Antibody Fv replacements against UPF0147 protein ENF51_00280

Target, UPF0147 protein ENF51_00280: MRKVVEKVVKLLEEVINDRTVPRNIREAVRRAKECLMEEGKDLAVRADEAIQILEEVSSDLNLPIYTRTQIWNAISMLEEAQNI

Starting Fv, numbered sequentially along each chain (H: heavy, L: light, target residues unprefixed): VH: EVQLQESGPSLVKPSQTLSLTCSVTGDSITSQVWSWIRKFPGNKLEYMGYINYRGITSYHPSLKSRISITRDTSKNQHYLQLSSVTTEDTATYYCANDLGDYWGEGTLVTVSA VL: DIVLTQSPATLSVTPGDSVSLSCRASQSVSKYLHWYQQKSHESPRLLIKYASTRHSGIPSRFSGSGSGTDFTLSINSVETEDFGMYFCQQLNSLPLTFGGGTKLEIK

Modelled complex:
Amino acid sequence: MRKVVEKVVKLLEEVINDRTVPRNIREAVRRAKECLMEEGKDLAVRADEAIQILEEVSSDLNLPIYTRTQIWNAISMLEEAQNI
Amino acid sequence: EVQLQESGPSLVKPSQTLSLTCSVTGDSITSQVWSWIRKFPGNKLEYMGYINYRGITSYHPSLKSRISITRDTSKNQHYLQLSSVTTEDTATYYCANDLGDYWGEGTLVTVSA
Amino acid sequence: DIVLTQSPATLSVTPGDSVSLSCRASQSVSKYLHWYQQKSHESPRLLIKYASTRHSGIPSRFSGSGSGTDFTLSINSVETEDFGMYFCQQLNSLPLTFGGGTKLEIK
């Protein structure tokens, strides 16, 4: 779980720091990262909240496919970690 | 370290279905988006399609009527099926992750009578 | 479909030469362009992502530049292991597409 969260945070930072990604998307992805980093909550709760944000972001049809793939990978890693 | 390996027949007759397997080691196939790419004689590369984290697929429009990408998470494998092949489908077939940093070794498939 | 046109088709050089390879897109792909190297009998190897970011483990003699429609891969002081095919790929829009490739060969 902790190693998976570290990988997801790094992947989300690539999106957040990509200036070609629309600002509203970068802000939403930043909120998902902040949910994962919130130490006052259970890790499963943090993952669920992050997944919900990232799924909404991934449904944007105007998002470049490379960025959507990064978000899909992040969601997949978090969902896999929750099942264990 | 993630490794990908294609397998399947190297010779297929016209009108048959081409079936290939990509075996993944070093990571779970549910943790990434996986794609199939082929390289034709003459070095032309064509992106064929992907399968995402929920098993949802997207295909190149020219292949949509003939292509199927599926997976078996218990075997950590994903699969390519291409129906009604012709000699124009002769190519080296690769599996890769969709971001392009992991590729299989590739497998040459020849379509010949 | 977004067409990527690579030039020249073949580039013959002596080890130690510095070279530039061109990739032009038929419409803007922003910075969502990757460069790959493919040597004989090998799979493609990611060199540059996002037009200008070297992938992990790629030697510093490789660099990329450009955005929108015009992109360049530069190899400073070509080494003997650099000969082979080079492809660009756009990841902005479906269907994803590759350029026709540039063959880098020894003179």

All structures and binding effects described here were computed, and none was measured in an experiment.

1. The first round combined H:Y50R/H:Y53F/L:Y50F. Both heavy-chain tyrosines, in CDR-H2, lay against target W72, with H:Y53 also reaching I75, S76 and E79, while L:Y50 in CDR-L2 touched D18 and Y66. The modelled interaction got much weaker. No reliable pose emerged, so the cause could not be traced to any one replacement.

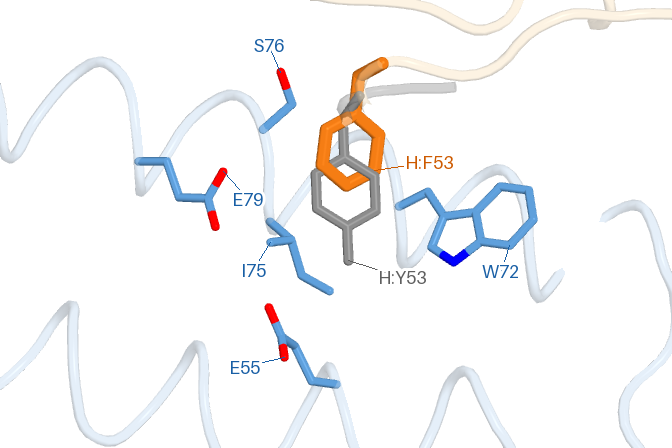
H:Y53F near target E55, W72, I75, S76 and E79, with the old side chain gray, the new one orange and target residues blue. Dashes in these pictures mark polar contacts in a single prediction; the text goes by what most predictions agree on, which may be fewer bonds.

2. Next came H:N52F/L:N92E/L:L96F. H:N52 rested on W72, and in CDR-L3, L:N92 made a backbone hydrogen bond with I65 while L:L96 touched the same residue. The set was predicted to be strongly deleterious. Its placement was uncertain, though the added phenyl rings may have crowded W72 and I65.

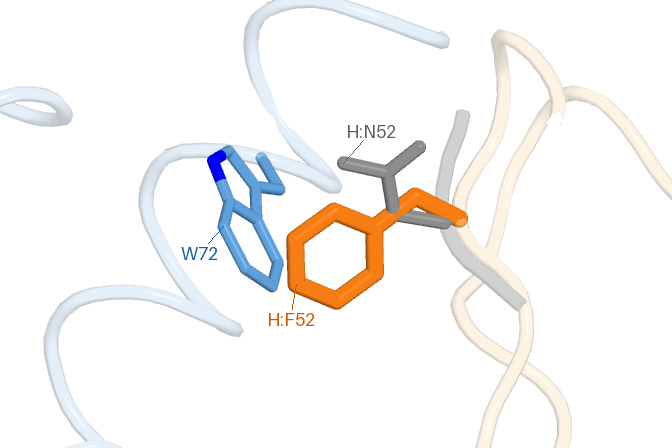
H:N52F beside target W72, with the variant overlaid on the earlier design's pose.

3. H:D98L replaced a CDR-H3 aspartate that hydrogen-bonded to T69. It was predicted to improve binding and was carried forward. The leucine nestled against I65 and T69, while the backbone hydrogen bond from H:V33 to N73 disappeared. Covering this largely nonpolar patch, without the cost of stripping water from a carboxylate, probably outweighed the lost bonds.

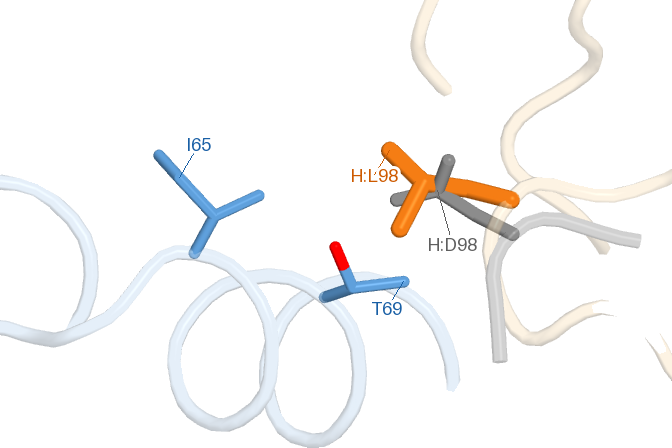
H:D98L with target I65 and T69.

4. This round tried H:Q32K/H:L99G/L:Y32K. H:Q32 hydrogen-bonded to N73, and H:L99 lay against Y66 and T69. L:Y32 in CDR-L1 hydrogen-bonded to D18, T20 and T67 and touched P64 and Y66. The combination was computed to be highly unfavorable relative to the best design so far. It had no dependable pose. Glycine would have left Y66 less covered, but either lysine could also have contributed.

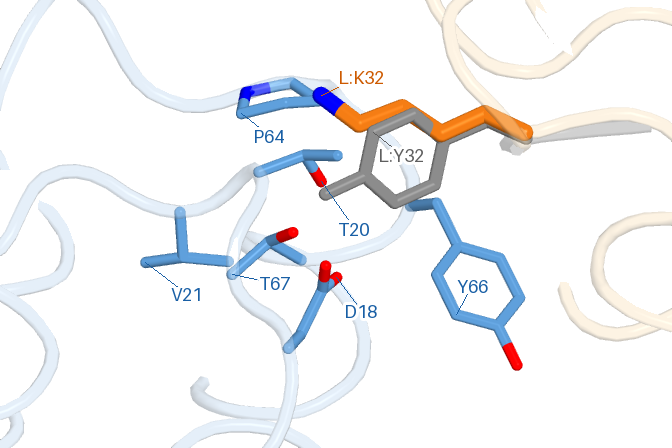
L:Y32K among target D18, T20, P64, Y66 and T67, superimposed on the earlier design's pose.

5. H:S31D/H:R54K/H:L98F altered every heavy-chain CDR. H:S31 made a backbone hydrogen bond to S76, H:R54 formed salt bridges with E55 and E79, and H:L98 touched I65 and T69. Predicted binding was severely impaired. The pose was too uncertain to interpret, although an aspartate near E80 and the loss of arginine's broad guanidinium group were both plausible costs.

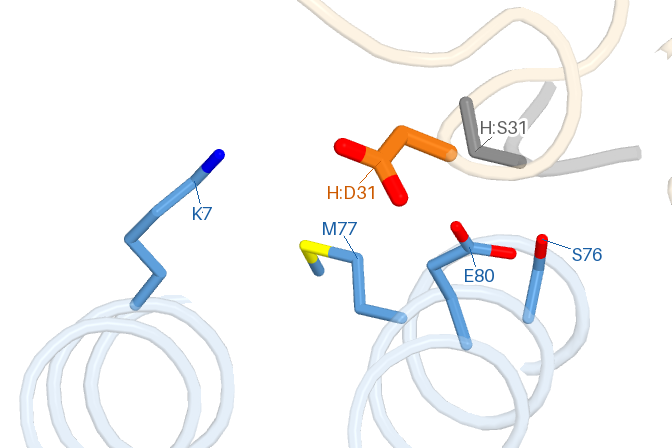
H:S31D near target K7, S76, M77 and E80.

6. L:Y50K replaced a tyrosine that touched Y66 and D18 and by now also hydrogen-bonded to D18. The modelled interaction got stronger, and the lysine was kept. It stayed against Y66, and L:K31 gained contact with T20. Lysine's long chain could still cover the ring, and its charge may have suited nearby D18, although no salt bridge appeared at this stage.

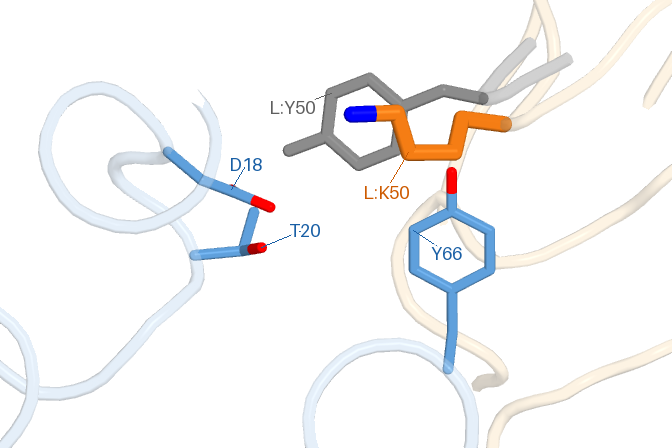
L:Y50K with target D18, T20 and Y66.

7. L:L94A shortened a CDR-L3 leucine that leaned on I65. The replacement was predicted to be neutral and was not adopted. Alanine only grazed I65, suggesting that this contact mattered little while H:L98 and L:L96 also covered that residue.

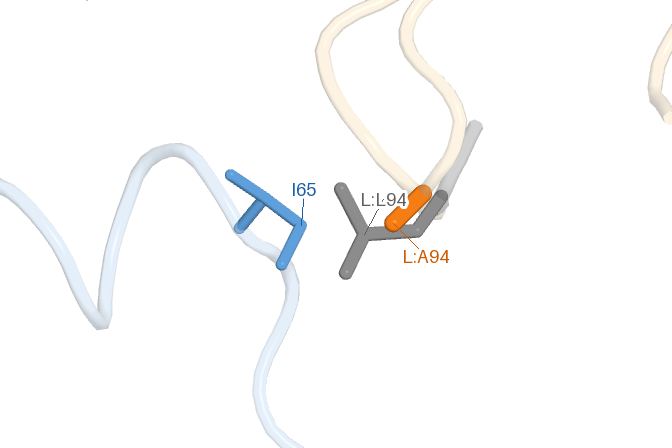
L:L94A beside target I65.

8. In H:L99V, the outgoing leucine spanned Y66 and T69. The change was computed to be unfavorable, so leucine stayed. Valine retained Y66 but lost T69, probably because its shorter, beta-branched side chain could not reach both.

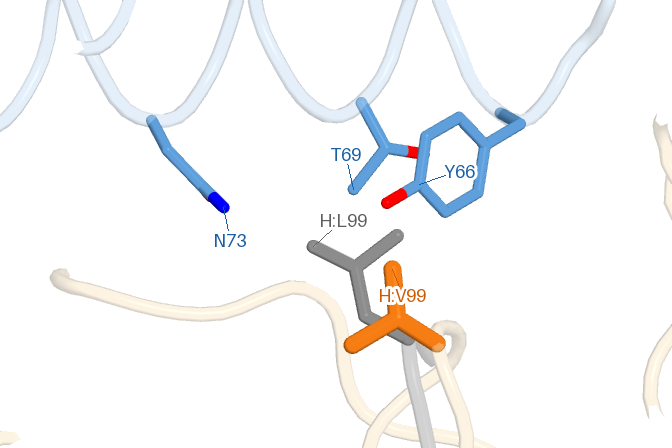
H:L99V near target Y66, T69 and N73.

9. H:W34R/H:L98N/L:K50Y changed a CDR-H1 tryptophan with no lasting target contact, the leucine on I65 and T69, and the lysine on Y66. Together they were predicted to be strongly deleterious. H:N98 hydrogen-bonded to N73, L:Y50 touched Y66 and hydrogen-bonded to Q70, and H:R34 stayed clear of the target. Some neighbors gained contacts, but L:Y32 lost Y66 and L:L96 lost I65. New polar bonds apparently did not compensate for the lost packing, and arginine may also have disturbed the heavy-chain core.

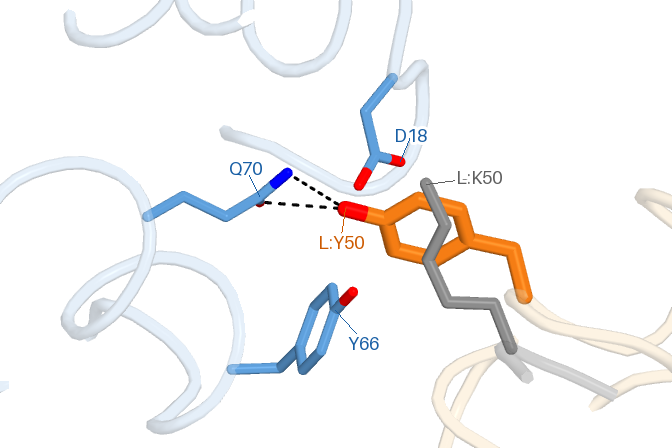
L:K50Y with target D18, Y66 and Q70.

10. H:Y53T exchanged the ring lying across W72, I75 and S76 for a small polar side chain. The modelled interaction got weaker, and the tyrosine was retained. Threonine still met W72 and S76 but missed I75, so the ring's breadth across this helix seemed to matter.

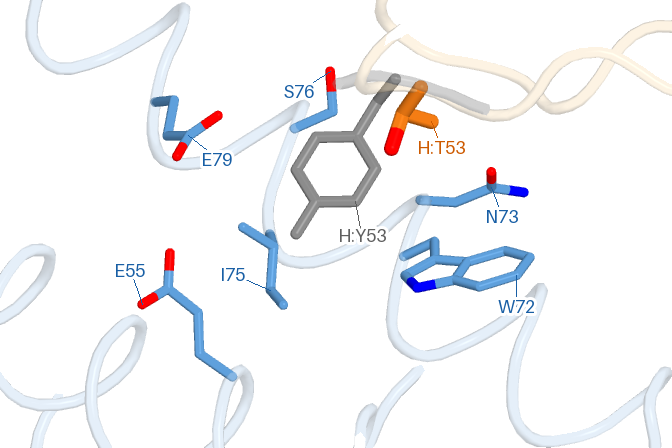
H:Y53T near target W72, I75, S76 and E79.

11. The next set was H:Y50M/H:L98F/L:L96P, at residues touching W72, I65 with T69, and I65, respectively. It was predicted to impair binding. Methionine and phenylalanine kept the same partners, whereas proline had no steady contact. Uncovering part of I65 was a plausible cause, though the replacements were not tested separately.

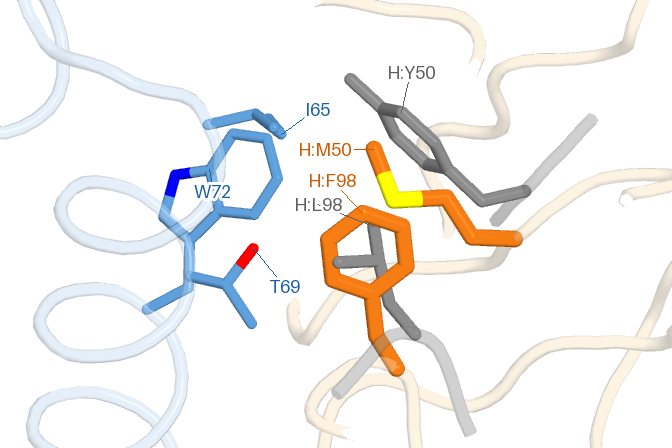
H:L98F and H:Y50M with target I65, T69 and W72.

12. H:R54G removed the side chain that paired with E55 and E79. This was computed to be unfavorable, and arginine remained. Glycine made no lasting contact, and H:Y53 picked up E79. That gain was likely a poor substitute for a positive charge between acidic residues.

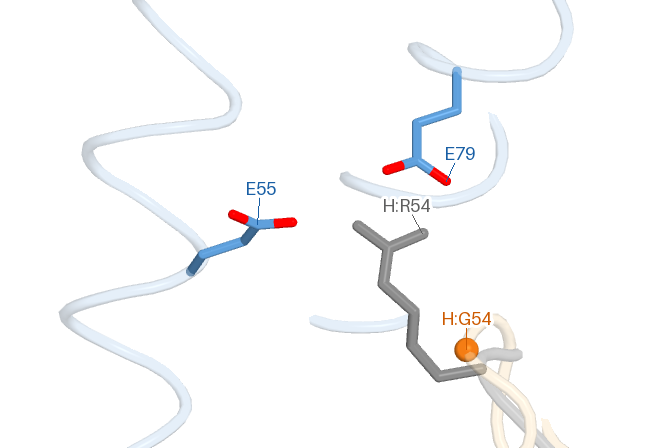
H:R54G with target E55 and E79.

13. H:Y50W/H:L99I/L:L96Y involved the tyrosine on W72, the leucine on Y66 and T69, and the leucine on I65. The modelled interaction became far weaker. Each new side chain kept its predecessor's partners, but the backbone hydrogen bonds from L:L91 to Y66 and L:N92 to I65 vanished. The larger rings may have pushed CDR-L3 out of register with the target loop and helix start.

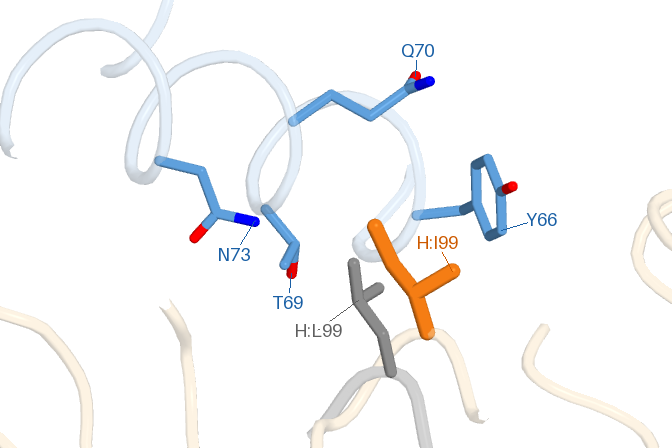
H:L99I near target Y66, T69, Q70 and N73.

14. H:L98E/L:Y32H/L:H34Y replaced the leucine on I65 and T69, the tyrosine engaging D18, T20, P64, Y66 and T67, and a CDR-L1 histidine against Y66. The prediction was a large loss of binding, with no trustworthy pose. Returning an acid to H:98 may have hurt, judging from round 3, as may extra bulk beside Y66.

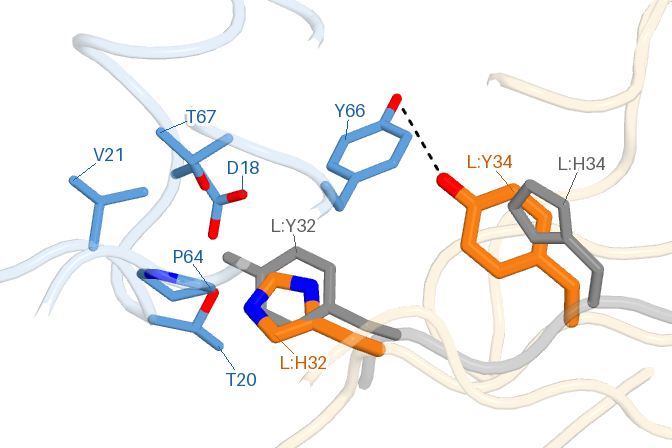
L:Y32H and L:H34Y near target D18, T20, P64, Y66 and T67.

15. L:K31E/L:Y32D/L:L33F rewrote a stretch of CDR-L1. L:K31 touched T20, L:Y32 still held the contacts just described, and L:L33 had no steady target contact. The set was predicted to be beneficial and became the best design so far. L:E31 remained against T20, and L:D32 kept P64 and Y66 but lost the tyrosine's hydrogen bonds. L:K50 gained a hydrogen bond to T20. The smaller, acidic residue at L:32 may have helped position that lysine, but no single replacement could be credited.

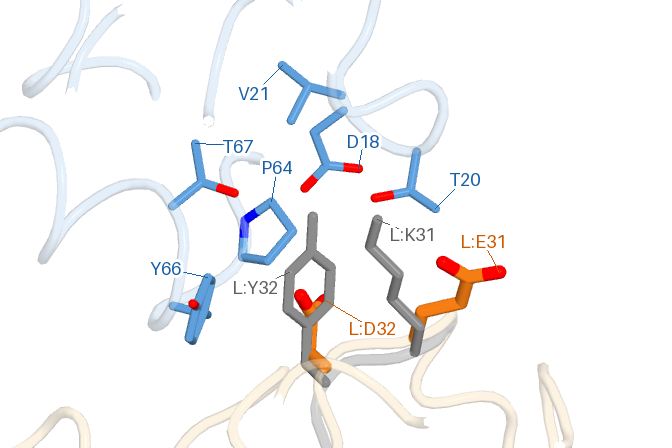
L:Y32D and L:K31E near target D18, T20, P64 and Y66.

16. L:K50I replaced a lysine that now formed a salt bridge with D18, hydrogen-bonded to T20 and lay along Y66. It was computed to be highly unfavorable and was dropped. Isoleucine kept only Y66, suggesting that nonpolar contact was insufficient without the charged tip.

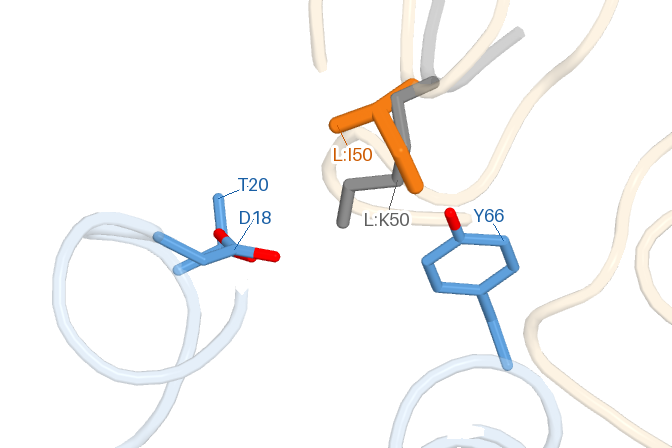
L:K50I with target D18, T20 and Y66.

The best design overall came from round 15 and carried H:D98L/L:K31E/L:Y32D/L:L33F/L:Y50K. It was predicted to bind far better than the starting Fv, with a confidently modelled interface.

Final sequence: VH: EVQLQESGPSLVKPSQTLSLTCSVTGDSITSQVWSWIRKFPGNKLEYMGYINYRGITSYHPSLKSRISITRDTSKNQHYLQLSSVTTEDTATYYCANLLGDYWGEGTLVTVSA VL: DIVLTQSPATLSVTPGDSVSLSCRASQSVSEDFHWYQQKSHESPRLLIKKASTRHSGIPSRFSGSGSGTDFTLSINSVETEDFGMYFCQQLNSLPLTFGGGTKLEIK

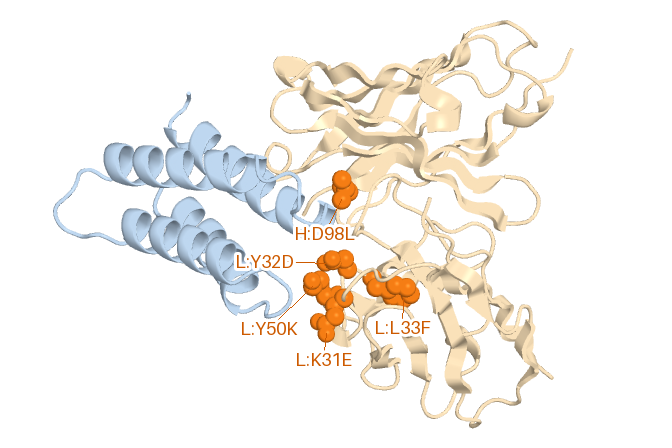
The final complex, with the target pale blue, the binder pale orange and side chains that differ from the start as orange spheres.

Against this target, the predictions favor close nonpolar coverage of I65, Y66 and T69. Leucine suited both H:98, where it beat aspartate, and H:99, where it beat valine, while L:94 tolerated alanine. The final model also retained the backbone bonds from L:L91 and L:N92 to Y66 and I65. Around W72, I75 and S76, the broad tyrosine ring at H:53 was preferred to threonine, with H:Y50 and H:N52 alongside.

At the acidic edges, the predictions favor long, positively charged side chains: arginine at H:54 for E55 and E79, and lysine at L:50 for D18, T20 and Y66. The L:E31/L:D32/L:F33 stretch was favored as a unit. They argue against removing either positive charge or shortening H:L99 or H:Y53. Polar residues at H:98 and larger rings at L:96, H:50, H:52 or L:34 also call for caution, although most of that evidence came from combined replacements.